Our target was inosine-5'-monophosphate dehydrogenase from Gammaproteobacteria, possibly just one domain of it: MTTTMLVREVMTSPSPFVKQGSDLGEVVKTLLEHGVFGLPVINDQHNLVGFVSEQDCIHTVLVSSYHCEGSPIVDEVMSREVLSVEADMSIIDLAQKMGKNKPKSYPVTEDGQLIGLVTRSAILESLWENRASCDLPNSKT

We started from this 64-residue minibinder: MKGLSKEEKIERFKKLVLIELRNFKEAVENPDKYGYNDKLLIFDGKRVIRYIIKYGKKVLKELQ

A model of the two together, with the target as the first chain:
Amino acid sequence: MTTTMLVREVMTSPSPFVKQGSDLGEVVKTLLEHGVFGLPVINDQHNLVGFVSEQDCIHTVLVSSYHCEGSPIVDEVMSREVLSVEADMSIIDLAQKMGKNKPKSYPVTEDGQLIGLVTRSAILESLWENRASCDLPNSKT
Amino acid sequence: MKGLSKEEKIERFKKLVLIELRNFKEAVENPDKYGYNDKLLIFDGKRVIRYIIKYGKKVLKELQ
């Protein structure tokens, strides 16, 4: 159908993020302030270079507290192979790619630059709000 | 977009450009909220401009 919503229309933008080299404290602060389950990591040119989850932070906090070592930087805990999506991808195509084992959120990029964050919940809300107007062929004359 | 009329393509262009401008305005007005410094705002602004130009050129070609 021609009226497909694009990721750029549904994503959270601007996205919260942390910069490469940020310490874990800054990552945790940003996660909690925005109520997100993960953060894109960007370089000095706003390019997406990693993704760090709440789970990554929990594990690292436990290890750091146990050994009383200095705070790690995000580069040491982030995933470098990031599952990201293009802003002009359709919501339907993204929803079909999201499976039971895929992330709950995806950084959104344009030409490698971070422009947003799209969540499974936002996709569901968009699909629900943009379902047919309930004017089913058999319910209307 | 496949199957859109000329008028629908124009309206979609207007909508998507306004979304980009709204998002960039939010970043400019609230940089600390999102972690922007001036350099990152400039890079994002450059991206926004490239998007508008690229999409505008695409729509104009499709209106020929």
């Amino acid at each position: 159908m021609t009226t497909t919503m694009l990721v750029r229309e549904v994503m959270t933008s601007p996205s919260p993020f942390v910069k490469q080299g940020s310490d874990l404290g800054e990552v945790v602060k940003t996660l909690l302030e925005h109520g997100v389950f993960g953060l894109p990591v960007i370089n000095d040119q706003h390019n997406l270079v990693g993704f760090v989850s709440e789970q990554d932070c929990i594990h690292t906090v436990l290890v750091s507290s146990y050994h009383c070592e200095g705070s790690p930087i995000v580069d040491e805990v982030m995933s470098r192979e990031v599952l990201s999506v293009e802003a002009d991808m359709s919501i339907i195509d993204l929803a079909q790619k999201m499976g039971k084992n895929k992330p709950k959120s995806y950084p959104v990029t344009e030409d490698g630059q971070l422009i947003g964050l799209v969540t499974r919940s936002a996709i569901l809300e968009s699909l629900w709000e943009n379902r047919a107007s309930c004017d089913l062929p058999n319910s209307k004359t | 977009m496949k199957g859109l009329s000329k008028e629908e393509k124009i309206e979609r262009f207007k909508k998507l450009v306004l979304i980009e401008l709204r998002n960039f305005k939010e970043a400019v007005e609230n940089p600390d909220k999102y972690g922007y410094n001036d350099k990152l705002l400039i890079f994002d602004g450059k991206r926004v401009i490239r998007y508008i130009i690229k999409y505008g050129k695409k729509v104009l070609k499709e209106l020929q």

Every structure and every effect on binding you will hear about came from computational prediction, with nothing measured.

Along the binder's first helix, Arg12 and Lys15 formed salt bridges with target Glu9, and Glu20 paired with target Arg8. The following loop laid Tyr34 and Tyr36 against target Pro14. From the second helix, Leu40 rested on target Phe17, while Arg47 and Tyr51 reached target Glu110. This was our first template, meaning the best design so far, from which each variant was made and against which it was judged.

## Variant 1

We began with p.Glu20Trp/p.Tyr34Phe/p.Lys39Tyr/p.Leu40Asn. Glu20 had paired with target Arg8, Tyr34 lay on target Pro14 and His34, Lys39 grazed target Asp44, and Leu40 nestled among target Phe17, Lys19, Ile42 and His46. The binder ended up binding far worse in the prediction, with no reliable pose. Losing a salt bridge and hydrophobic packing could explain that, though no single swap could be blamed.

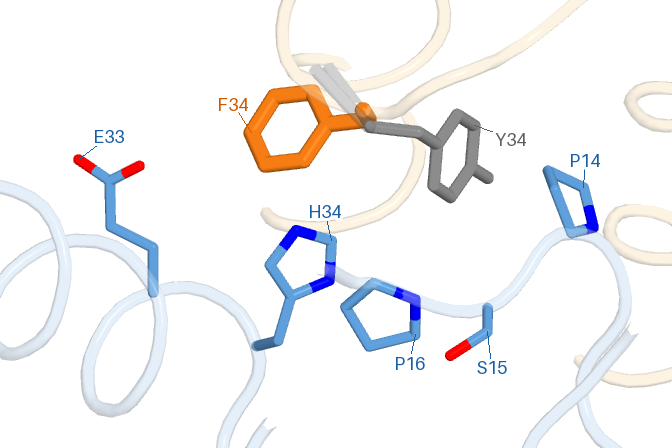
Here is p.Tyr34Phe near target Pro14 and His34, with the old side chain gray, the new one orange and target residues blue. In every panel, a dashed line is a polar contact in that particular model; a bond that most other predictions lack is treated as absent in the text.

## Variant 2

Next, p.Tyr55Leu replaced a second-helix residue with no lasting target contact. When introduced, it had essentially no effect on predicted binding, and the template stayed. Leucine made no steady contact either, and some packing shifted elsewhere, apparently at little cost.

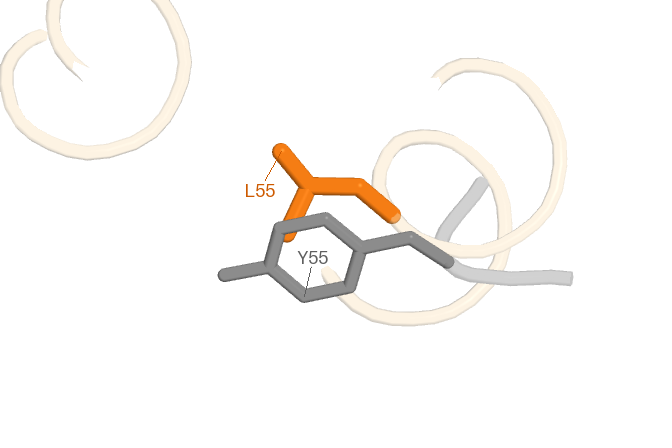
This is p.Tyr55Leu, with no target residue close enough to draw.

## Variant 3

In p.Val17Ser/p.Ile19Leu/p.Asp32Lys/p.Lys54Arg, only Ile19 had been in steady contact, against target Glu9. The variant's modelled grip tightened, and it became the template. Leu19 merely brushed target Arg8 and Glu9, Ser17 and Lys32 found no partner, and Arg54 formed a salt bridge with target Asp111. Arginine's longer reach may have helped, but the swaps came together and shared the credit.

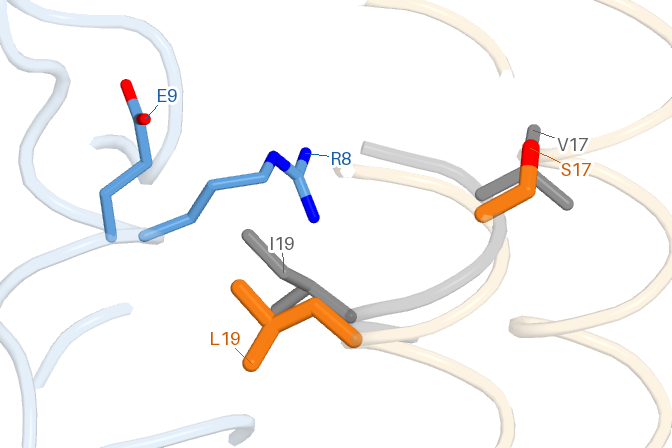
The swaps p.Ile19Leu/p.Val17Ser appear with target Arg8 and Glu9.

## Variant 4

Then came p.Lys15Ile/p.Tyr34Asp/p.Lys39Arg/p.Asp44Glu. Lys15 had paired with target Glu9, while Tyr34 covered target Pro14, Pro16 and His34 and shared a backbone hydrogen bond with target Phe17. Lys39 skimmed target Asp44, and the binder's own Asp44 leaned on target His46. The set seemed to diminish predicted affinity sharply and was dropped. No trustworthy placement emerged, plausibly because an ion pair and an aromatic surface vanished together.

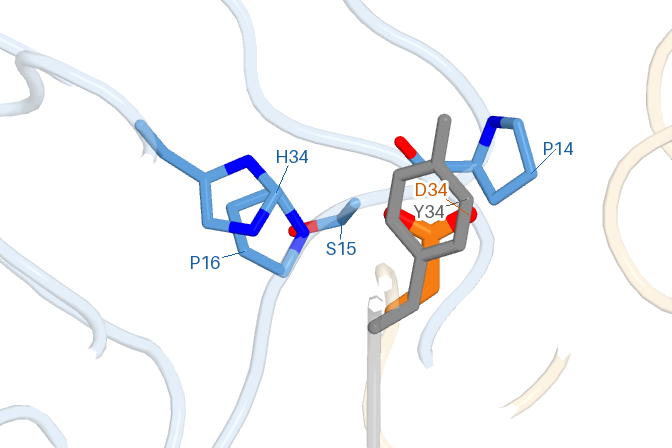
Overlaid on the earlier pose, p.Tyr34Asp sits near target Pro14, Pro16 and His34.

## Variant 5

The swap p.Glu7Ile changed a first-helix residue outside the interface. The binder ended up with weaker predicted binding, so Glu7 stayed. Isoleucine also lacked steady contact. Elsewhere some packing was gained, while hydrogen bonds to target Ser13 and Gln113 disappeared, so any effect was presumably indirect.

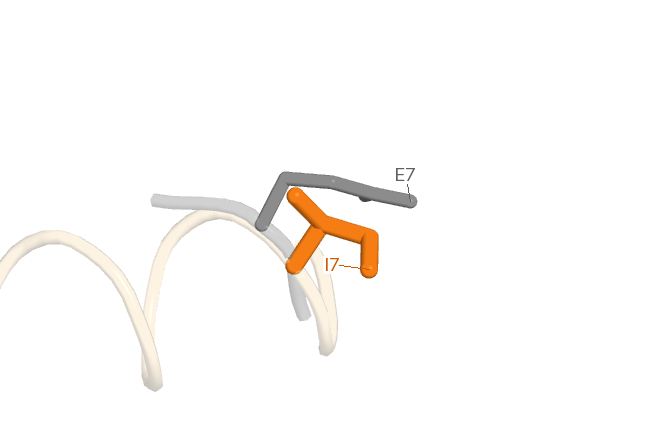
We see p.Glu7Ile, with no target residue within drawing range.

## Variant 6

With p.Tyr51Asn, we came to a second-helix ring lying against target Arg8 and Glu110. Once introduced, the swap severely impaired computed binding and was discarded. The binder's position became uncertain, probably because short, polar asparagine could not supply the broad surface those long side chains had rested on.

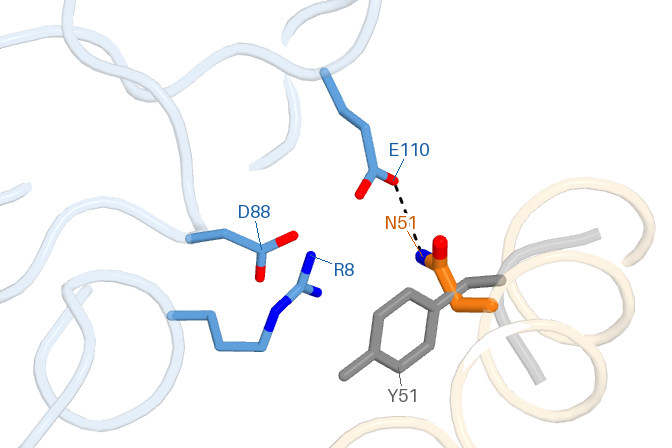
Target Arg8, Asp88 and Glu110 are drawn with p.Tyr51Asn.

## Variant 7

In the loop, p.Asn37Trp replaced a residue that only just reached target Lys19. The predicted grip loosened greatly, and we kept the template. No convincing pose remained, and perhaps the bulky indole did not fit beside that lysine.

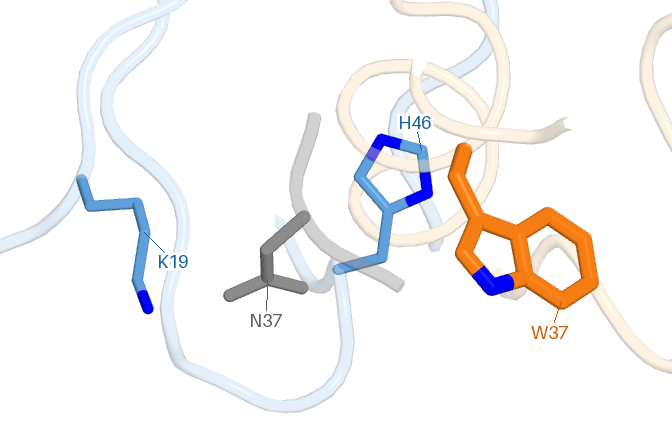
Laid onto the earlier pose, p.Asn37Trp appears beside target Lys19 and His46.

## Variant 8

Back on the first helix, p.Leu19Phe changed a residue lightly touching target Arg8 and Glu9. It seemed to diminish modelled affinity greatly and was not kept. The binder could not be placed reliably, suggesting that a rigid ring crowded a site that accommodated leucine or isoleucine.

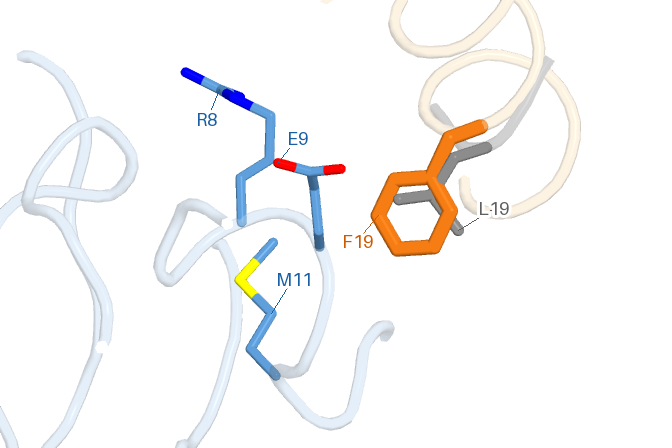
Here p.Leu19Phe is shown with target Arg8, Glu9 and Met11.

## Variant 9

The swap p.Arg47Ser concerned an arginine that lay across target Gln113 and Ile115 and paired with target Glu110, while sitting near the like charge of target Arg8. The binder ended up predicted to bind far worse, so Arg47 stayed. There was no dependable pose, but arginine's packing and salt bridge had probably outweighed any repulsion.

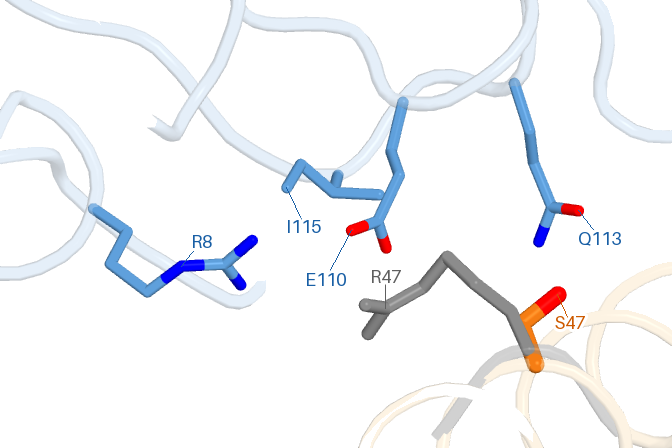
On the earlier pose, p.Arg47Ser is seen with target Arg8, Glu110, Gln113 and Ile115.

## Variant 10

A helical turn away, p.Phe43Ile replaced a residue that rested on target Gln45 and hydrogen-bonded through its backbone to target Gln113. Introducing it improved predicted binding, giving a new template. Ile43 kept the packing without that bond, Leu19 settled against target Glu9, and Asn23 lost its hydrogen bond to target Ser13. A smaller hydrophobic group may have seated better, though the contacts did not clearly explain the gain.

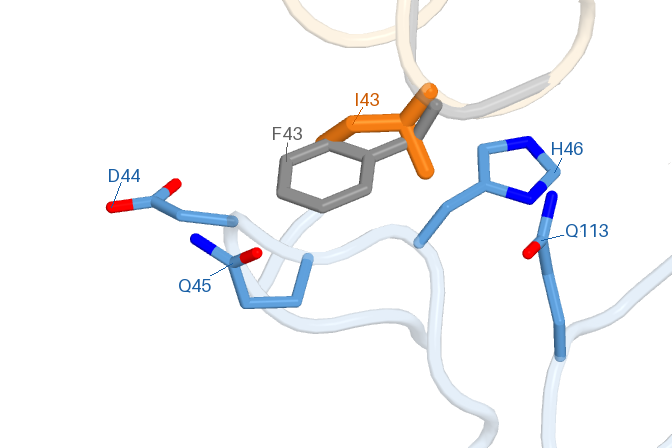
This view shows p.Phe43Ile with target Asp44, Gln45, His46 and Gln113.

## Variant 11

The reversal p.Arg54Lys altered the binder's partner for target Asp111. The computed grip neither tightened nor loosened appreciably, and Arg54 stayed. Lysine made no steady contact, so this bridge looked dispensable here, casting doubt on its role in the earlier gain.

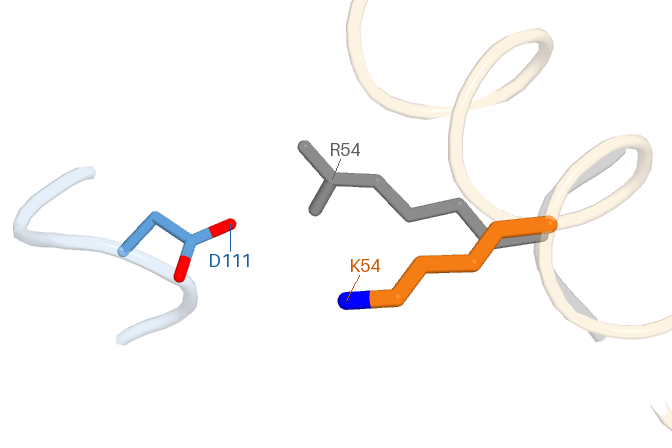
Target Asp111 is drawn beside p.Arg54Lys.

## Variant 12

Next, p.Glu20Leu changed the first-helix glutamate paired with target Arg8. It seemed to cut predicted affinity steeply and was set aside. Leucine hardly reached that arginine, and binder Arg54 also lost its bridge to target Asp111. The missing negative charge at position 20 was the likelier cause.

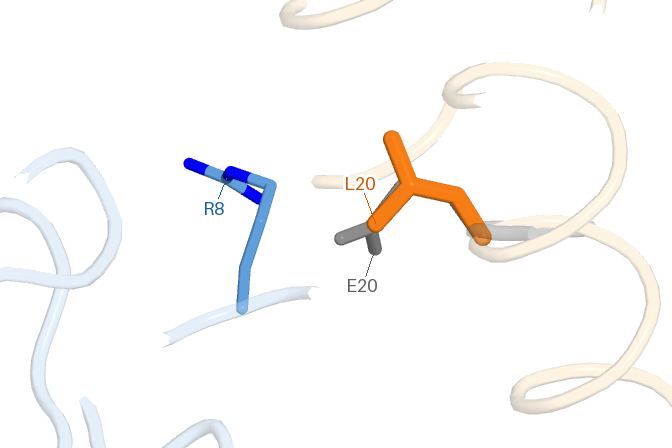
Here p.Glu20Leu appears with target Arg8.

## Variant 13

In p.Lys15Pro/p.Leu19Asn/p.Arg50Leu/p.Arg54Ser, Lys15 and Leu19 had contacted target Glu9, Arg50 had grazed target Asp111 and Gln113, and Arg54 had paired with that aspartate. The binder ended up with far poorer computed binding, and the template stood. No reliable pose emerged. Proline may have disrupted the first helix, and lost positive charges may have contributed.

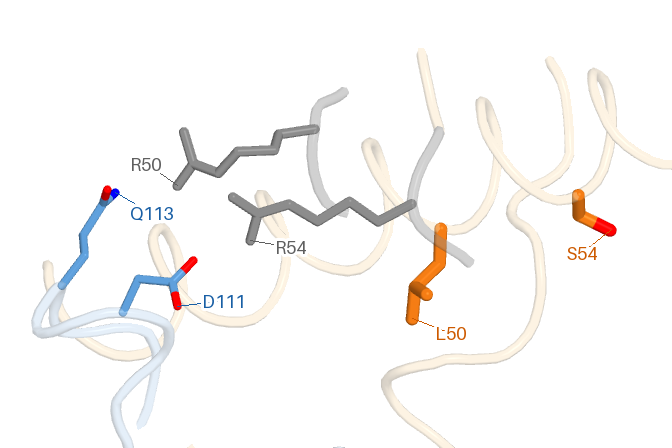
Superimposed on the earlier pose, p.Arg50Leu/p.Arg54Ser is shown with target Asp111 and Gln113.

## Variant 14

With p.Asn37Asp, we returned to the loop residue brushing target Lys19. When introduced, the swap improved modelled binding, and this variant became the template. Asp37 formed a salt bridge with that lysine. Unlike tryptophan, aspartate offered a complementary charge without added bulk, which likely explained the difference.

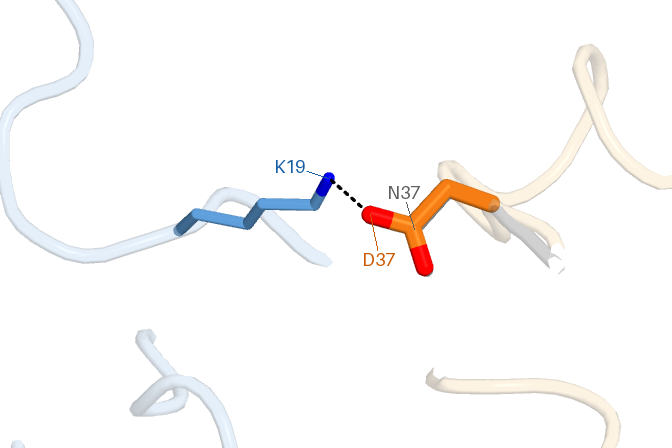
We see p.Asn37Asp next to target Lys19.

## Variant 15

The first-helix swap p.Leu18Asn involved a residue with no regular target partner. The predicted grip was about as firm as before, and Leu18 was retained. Asparagine found no partner either, consistent with a position outside the interface.

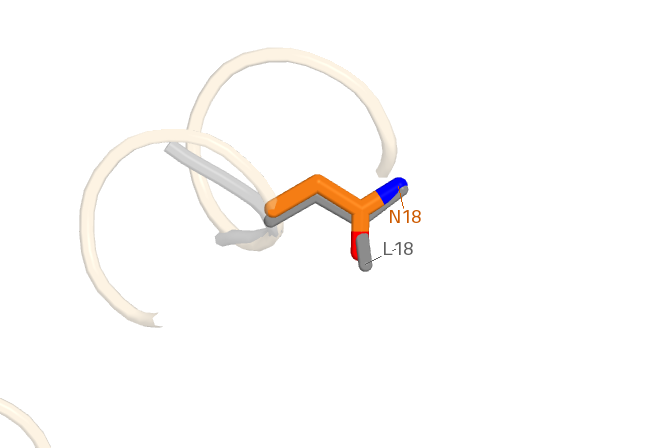
This is p.Leu18Asn, with no target residue near enough to show.

## Variant 16

On the second helix, p.Lys39Glu reversed the charge of a residue by then lacking steady target contact. It seemed to leave computed affinity intact and was not adopted. Glutamate was equally unengaged, so charge here apparently mattered little.

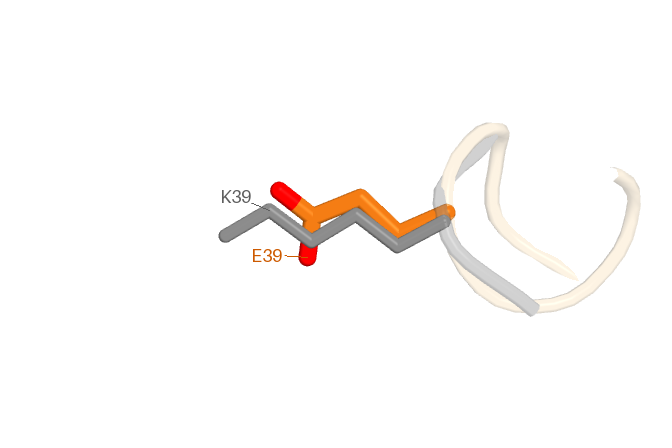
The swap p.Lys39Glu is drawn without any nearby target residue.

## Variant 17

In p.Ser17Val/p.Leu19Ile/p.Ile43Asn/p.Tyr55Met, Ile43 had rested on target Gln45 and Leu19 had skimmed target Arg8 and Glu9, while the others lacked steady contacts. The binder ended up binding worse in the model, and the template stayed. Ile19 packed against target Glu9, but Asn43 only grazed its neighbors on the target. Binder Asp44 lost a hydrogen bond to target Gln113, and Arg54 switched from target Asp111 to Asp88, approaching positively charged target Arg8. Poorer packing at position 43 was a plausible cause, though it was not isolated.

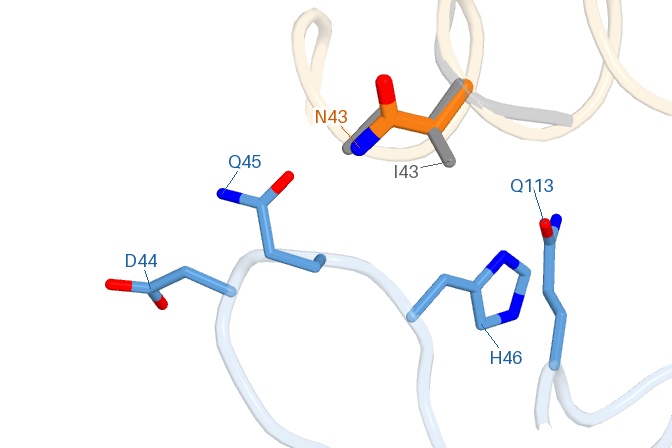
Target Asp44, Gln45, His46 and Gln113 accompany p.Ile43Asn.

## Variant 18

The swap p.Arg12Lys changed a first-helix partner of target Glu9. Introducing it had no real effect on predicted binding, so Arg12 stayed. Lysine kept the salt bridge and hydrogen-bonded to the backbone of target Thr4, suggesting that either positive side chain could serve.

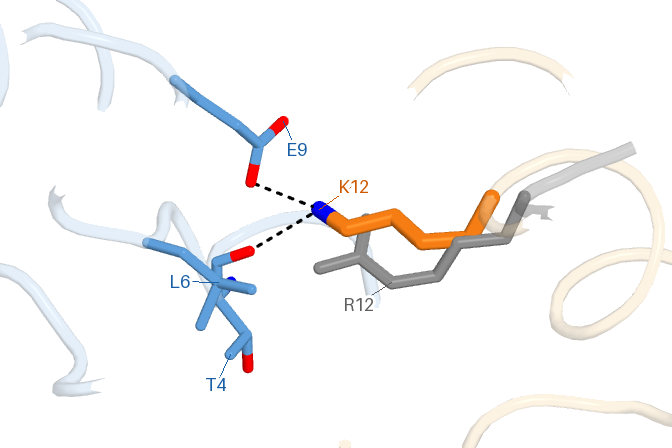
Here p.Arg12Lys appears with target Thr4, Leu6 and Glu9.

## What the predictions favored

The best design was variant 14, carrying p.Val17Ser/p.Ile19Leu/p.Asp32Lys/p.Asn37Asp/p.Phe43Ile/p.Lys54Arg. Its interface was confidently modelled, and it was predicted to bind far better than the start.

Its sequence was: MKGLSKEEKIERFKKLSLLELRNFKEAVENPKKYGYDDKLLIIDGKRVIRYIIRYGKKVLKELQ

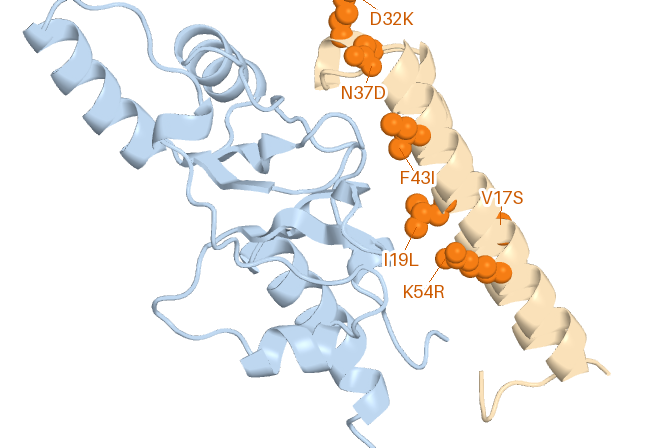
The whole final complex shows the target in pale blue, the binder in pale orange and the changed side chains as orange spheres.

So what did this target want? The predictions favored matched charges: binder Glu20 facing target Arg8, Asp37 facing target Lys19, and the long Arg47 reaching target Glu110. Either arginine or lysine served at binder positions 12 and 54.

For packing, they favored the binder's aromatic Tyr51, isoleucine over phenylalanine at 43, and a medium aliphatic side chain at 19. Binder Lys15, Tyr34 and Leu40 also looked worth keeping, although they were changed only alongside other residues. The predictions argued against bulky rings at 19 and 37, short polar replacements at 47 and 51, and removing the charge at 20. Even Glu7, outside the interface, fared better than its hydrophobic replacement.